Designing a Minibinder for a GIY-YIG Nuclease

The target is a GIY-YIG nuclease family protein from Bacillaceae, possibly a single domain of it: MMKDVIEEQLYRLEILPLSNIKWKKFDLCLYSDSSNQEYLNAKKKIRECVPKGTSGVYILTNKEKVLYIGESEKNIHSRLRRHIDKIYVRTDSRSDFFKLKEHQGLLSIYYWSLPPNLVDKRKNIEALLTNALEPEYKKWDLKNQMDRLETAFSEIDQGFN

The starting design is a minibinder of 65 residues: QFTLDELITIYIELVIEGEESGVSPEFLEEFYEVVVDVEEDEDDEDDAIEEIEAIIAVLERELNQ

The site on the target is largely helical and rich in positive charge, including K43, R47, K52, K74, R81 and R82. Beside these lie the acidic D85, the polar N36 and Q37, and the hydrophobic Y39, L40, Y88 and V89. The binder meets this surface with its second and third helices and the loop between them.

All structures and binding outcomes here are computed, not measured. Each trial makes substitutions in the binder and is compared with the baseline, the best design so far.

The first trial pairs D43A with E51Y, and predicted affinity goes down sharply. In the baseline, the binder's loop residue D43 forms a salt bridge with target R82, while E51, on helix 3, bridges target K43, R81 and R82. Both negative charges are removed, and the variant cannot be placed reliably on the target.

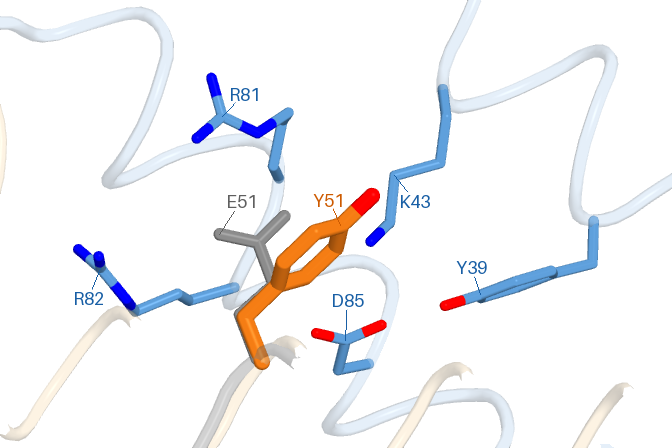
E51Y on the baseline pose near target K43, R81, R82 and D85, with the old side chain gray, the new one orange and target residues blue. The close-ups each come from a single predicted structure, whose polar contacts are dashed; the discussion ignores those that don't recur across predictions.

The E33R and D43K variant, modelled in complex with the target, is seemingly a much weaker binder. Binder E33, on helix 2, rests against target R47, and D43 pairs with target R82. Reversing both charges plausibly brings repulsion from these arginines, though no dependable pose emerges to show it.

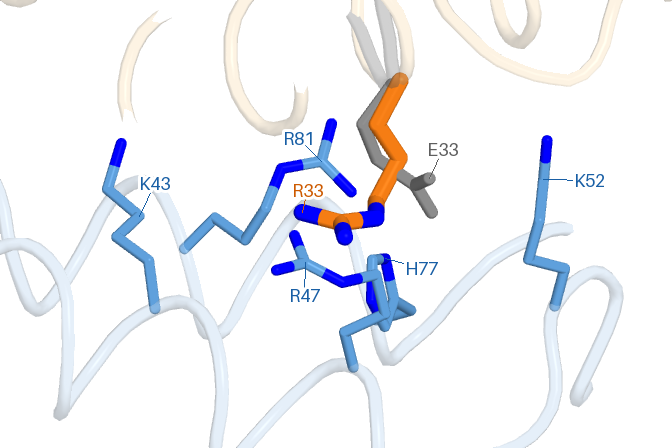
E33R on the baseline pose, with target K43, R47, K52 and R81.

In the next trial, E33P greatly lowers predicted binding, and the pose is uncertain. Proline removes the acid beside target R47 and also lacks the backbone NH that a helix needs for hydrogen bonding. Either effect could be responsible.

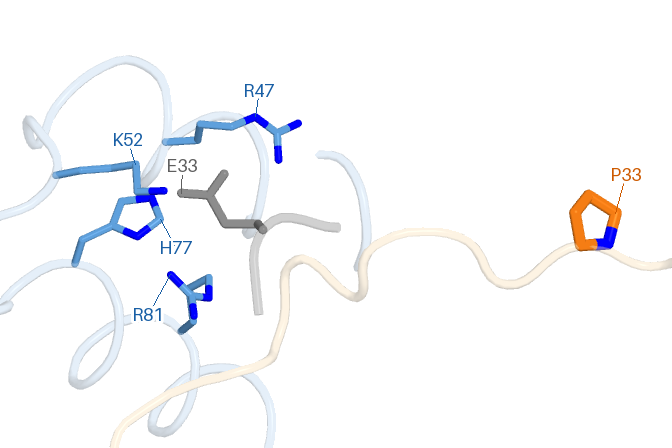
E33P on the baseline pose, with target R47, K52, H77 and R81.

Predicted affinity for the E51Y variant falls steeply, again without a trustworthy pose. This substitution is therefore enough to produce the kind of loss seen in the first trial. A bulky, neutral ring seems a poor replacement for a carboxylate among target K43, R81 and R82.

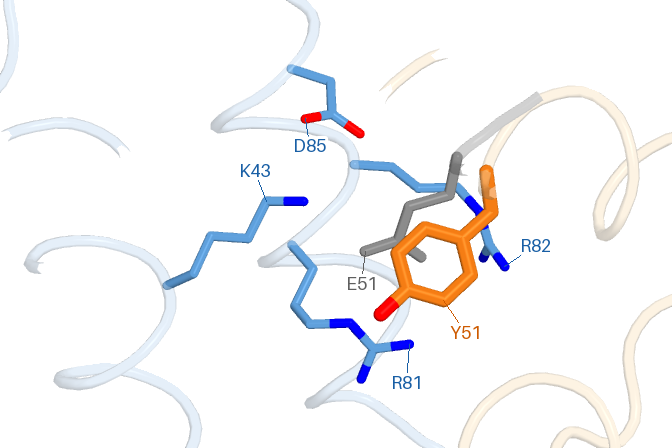
E51Y on the baseline pose, with target K43, R81, R82 and D85.

The F27M and A54S variant is seemingly no different as a binder in the model. Methionine on helix 2 lies against target L40 as phenylalanine did, and serine on helix 3 takes alanine's place against target D85. Elsewhere, binder D43 loses its bridge to target R82 while binder D47 gains one. The baseline is unchanged.

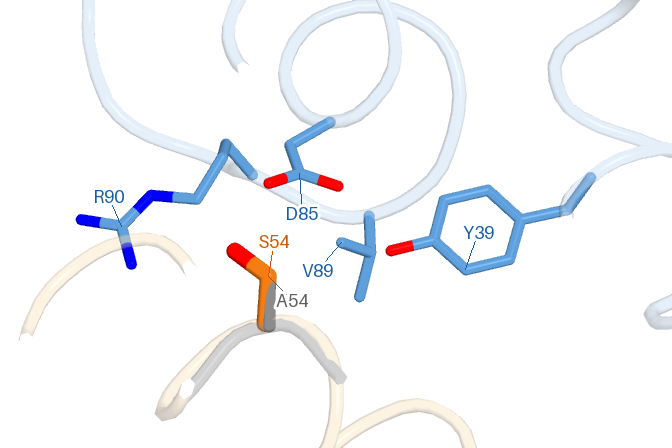
A54S with target Y39, D85, V89 and R90.

Here E62A raises predicted binding. Near the end of helix 3, a hydrogen bond to target N36 gives way to simple packing against it, and the pose shifts. Binder E30 leaves target K43 and R47 to hydrogen-bond with target Q37, and both E30 and binder F31 settle against target L40. The gain may come from this reseating of helix 2. E62A enters the baseline.

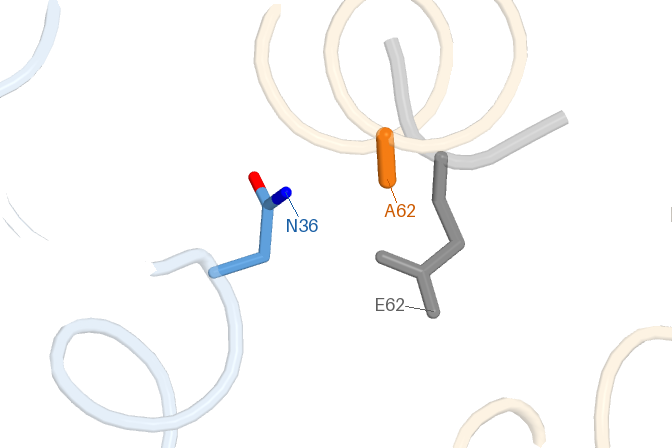
E62A beside target N36.

Predicted affinity for the D43F and E51D variant drops far below the new baseline, and no reliable pose is found. Binder D43 has no persistent contact in this baseline, whereas E51 bridges target R81. Aspartate keeps the charge but is one methylene shorter and may not reach, although the phenylalanine in the loop could also contribute.

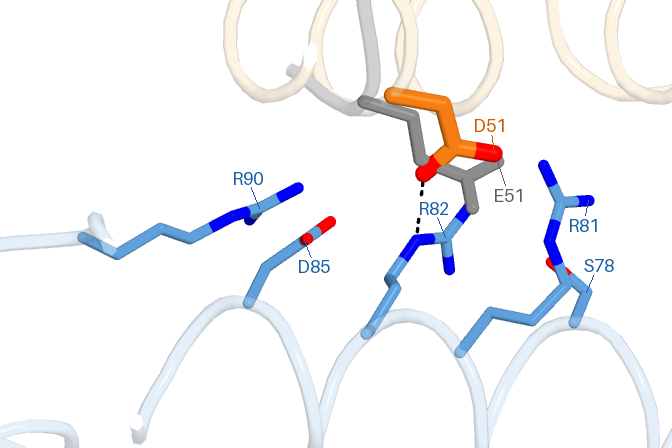
E51D with target S78, R81, R82 and D85.

The modelled D37R and D47S variant appears to bind much more weakly. Binder D37, on helix 2, bridges target R47 and K52, and binder D47, on helix 3, bridges target R82. Their replacements only graze the target. The loss of three salt bridges, with a positive charge added to a basic region, is a likely explanation.

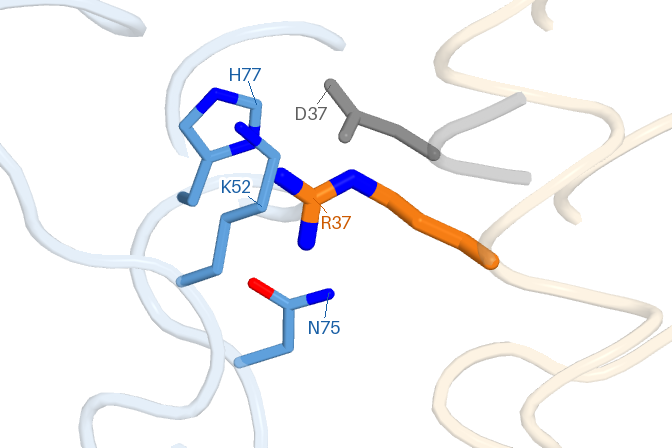
D37R near target K52, N75 and H77, with the old binder laid onto the new pose.

Together, E51D and I55F lower predicted binding greatly. Binder D51 bridges target R82 and K86 instead of R81. At position 55, isoleucine only brushed target Y39, while phenylalanine presses against target D85. The pose shifts, and helix 2 loses its hydrogen bond to target Q37 and part of its packing on target L40. Either substitution could drive this.

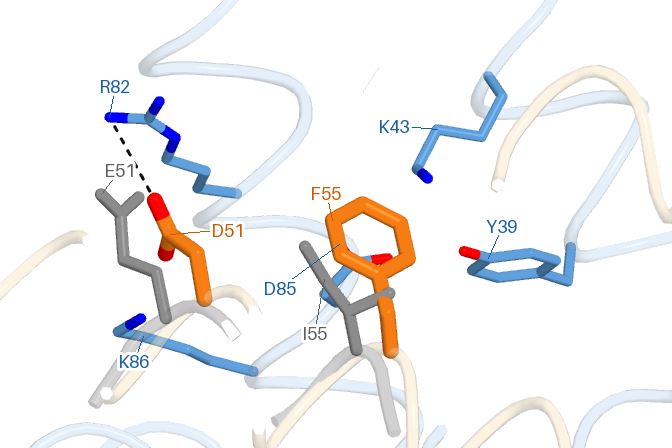
E51D and I55F near target Y39, R82, D85 and K86, with the old binder laid onto the new pose.

Predicted affinity for the D47E and E51D variant goes down markedly. The longer acid at binder position 47 leaves target R82 for R79, and D51 again exchanges target R81 for R82 and K86. Both charges are conserved, which suggests that side-chain length, and hence the choice of partner, matters too.

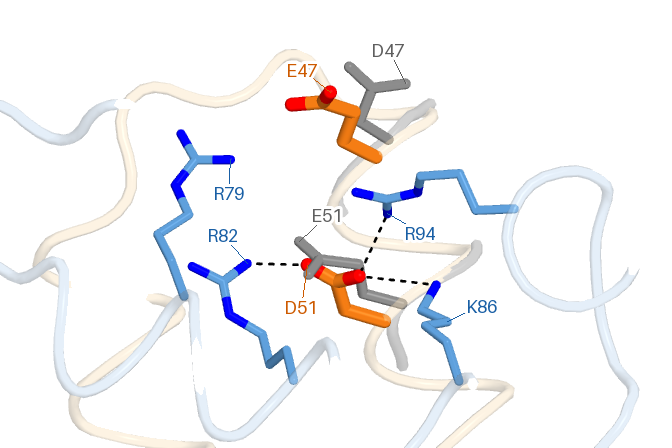
D47E and E51D near target R79, R82 and K86, with the old binder laid onto the new pose.

The D43E and E50Y variant, modelled with the target, is seemingly a stronger binder. The longer E43 reaches from the loop to bridge target R81 and R82 and hydrogen-bond with target S78. On helix 3, E50 sat close to the like charge of target D92. Tyrosine removes that repulsion, packs against target R82 and R90, and hydrogen-bonds with D92 and, through a backbone group, R90. Binder E53 also gains a bridge to R90. Either substitution may help, and both join the baseline.

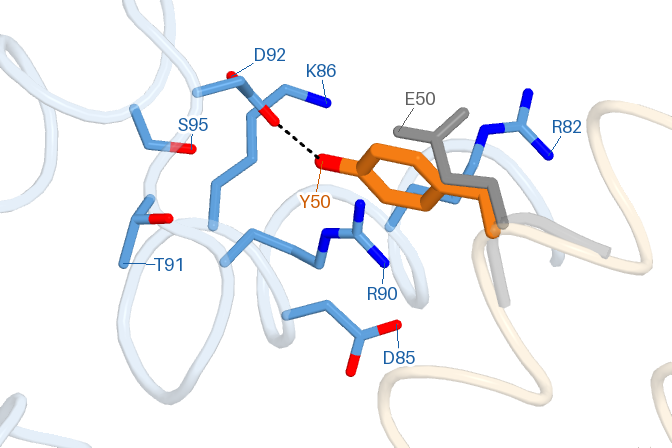
E50Y with target R82, D85, R90 and D92.

Here F27H and E43Q sharply lower predicted binding. Binder Q43 hydrogen-bonds with target S78 and R82 but cannot form salt bridges. H27 still touches target L40 and adds a hydrogen bond to target N36, yet binder E30 and F31 both come away from L40. Lost charge pairing and looser packing are both plausible causes.

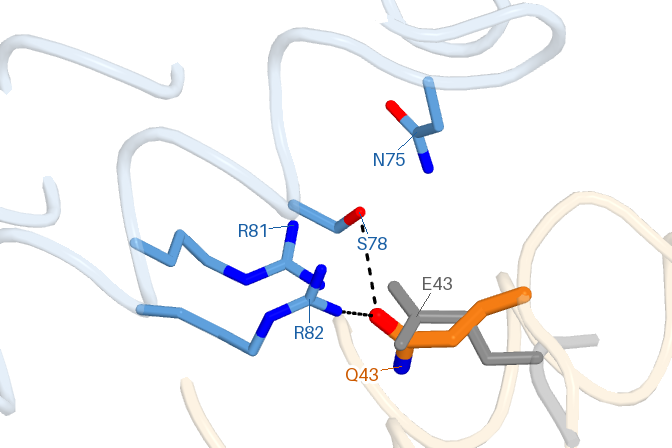
E43Q with target N75, S78, R81 and R82.

Predicted affinity for the E51R and A62P variant falls a long way. Binder R51 hydrogen-bonds with target S78 but puts a positive charge next to target R81, where glutamate bridged both R81 and R82. Proline loses the faint contact with target N36 and may distort the helix end. The pose shifts, again drawing binder E30 and F31 off target L40.

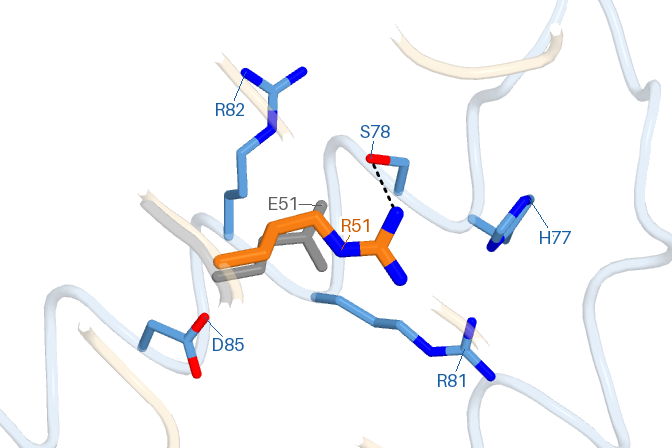
E51R with target S78, R81, R82 and D85.

The E40D and R61L variant is seemingly a far weaker binder in the model. Binder D40 keeps the bridge to target K52, although neighbouring D41 loses its own. Binder R61 only skimmed target N36 and Y88, and leucine still skims N36. These small contact changes do not explain so large a loss.

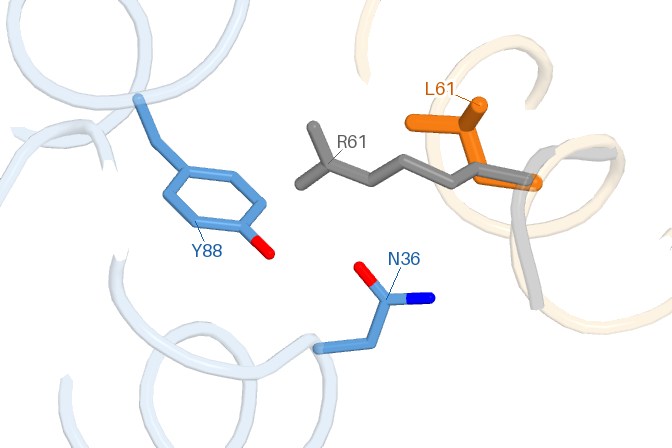
R61L near target N36 and Y88.

On its own, E30T lowers predicted binding substantially. Threonine still packs against target L40 but loses the hydrogen bond to target Q37. It is probably too short to span that gap, and its beta-branched side chain is also less suited to a helix.

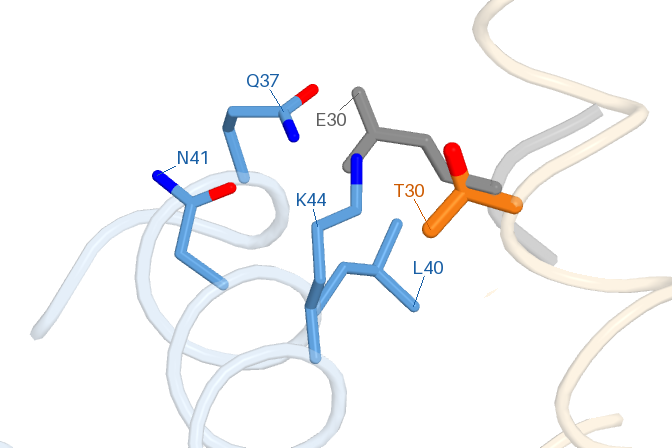
E30T with target Q37, L40, N41 and K44.

Predicted affinity for the E30Q and D41T variant goes up. Glutamine has glutamate's reach and keeps both contacts with target Q37 and L40. At the end of helix 2, T41 gives up salt bridges with target K52 and R81, but packs against K52 and N75 and hydrogen-bonds with N75 and R81. The loop changes partners, with binder E42 now bridging target R81 and R82 and binder E43 moving to target K74. This arrangement may account for the gain, though neither substitution is tested alone. Both are carried into the baseline.

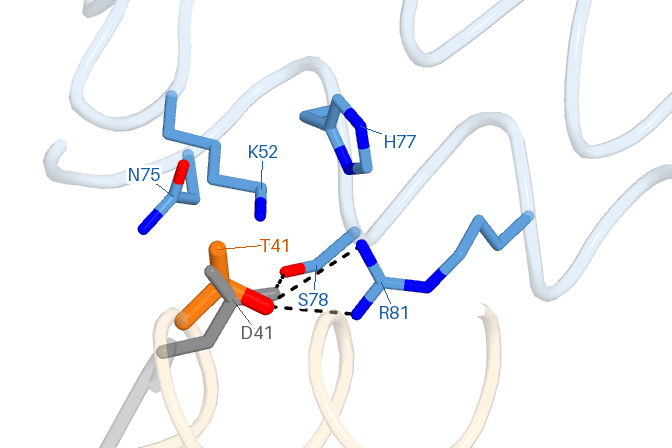
D41T with target K52, N75, H77, S78 and R81.

The E33N and E51R variant, once modelled, appears to bind far more weakly and has no credible pose. Binder E33 bridged target R47, and E51 bridged target R81 and R82. Neutralizing one acid and reversing the other removes these pairings and probably adds repulsion.

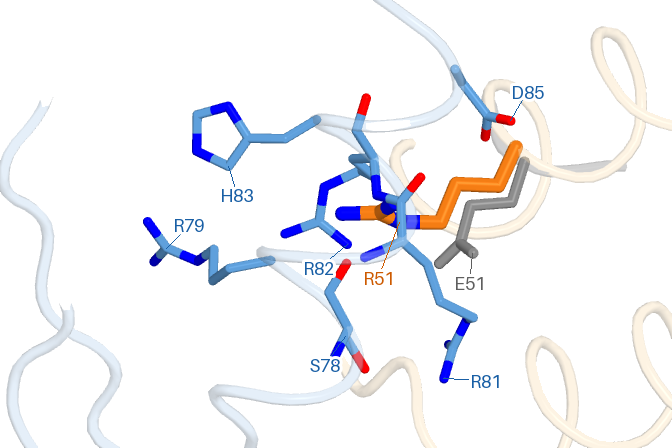
E51R on the baseline pose, with target S78, R81, R82 and D85.

Here I8L and E43D keep predicted binding about steady. Binder position 8, on helix 1, has no lasting target contact with either residue. D43 retains the bridge to target K74, so either acid seems adequate in this loop arrangement. The baseline stands.

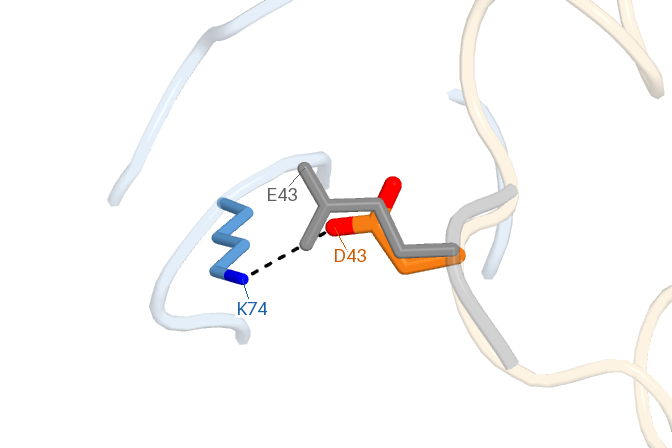
E43D beside target K74.

Predicted affinity for the F27Y and A54S variant stays about the same. Binder Y27 packs against target L40 much as phenylalanine does. S54 adds a hydrogen bond to target D85 without evident benefit, perhaps because both groups must shed water to form it. Neither substitution is kept.

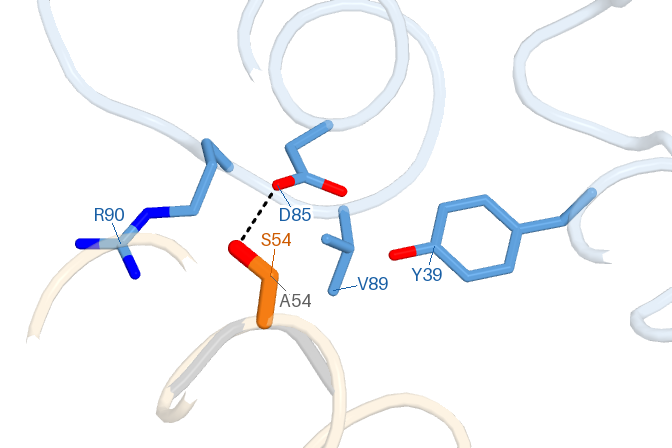
A54S with target Y39, D85, V89 and R90.

The best design carries E30Q, D41T, D43E, E50Y and E62A. It has a confidently modelled interface and is predicted to bind far better than the starting design: QFTLDELITIYIELVIEGEESGVSPEFLEQFYEVVVDVEETEEDEDDAIYEIEAIIAVLERALNQ

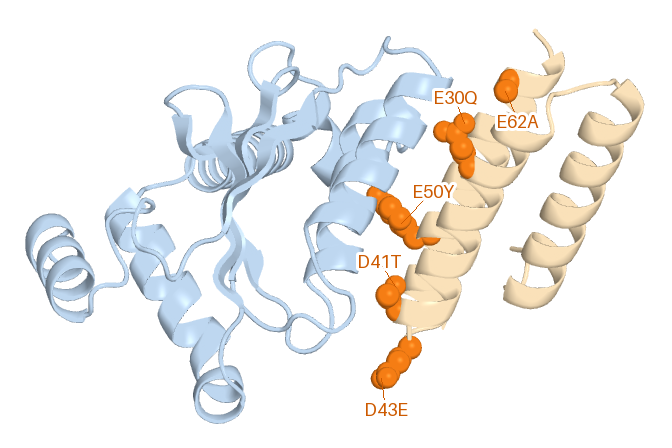
The final complex, with the target pale blue, the binder pale orange and the side chains that differ from the start as orange spheres.

For this target, the predictions favor acids placed to meet particular basic residues. Binder E33, D37 and E40 serve target R47 and K52, while binder E42, D47 and E51 serve target R81 and R82. Position 51 has the clearest preference, since every variant with tyrosine, aspartate or arginine there fares much worse, although only tyrosine is tested alone. Position 43 accepts either acid when it faces target K74.

Around this charged core, the predictions favor several neutral side chains. Binder position 30 suits a long polar residue that reaches target Q37, and positions 27 and 31 supply large hydrophobic groups for target L40, with methionine or tyrosine tolerated at 27. Binder V58 covers target Y39, Y88 and V89. Tyrosine at 50 fits against target R90 and D92, threonine suits 41, and small residues suit 54 and 62. The changes to avoid are positive charges facing the basic patch, proline within the binding helices, and shorter side chains at 30 and 51.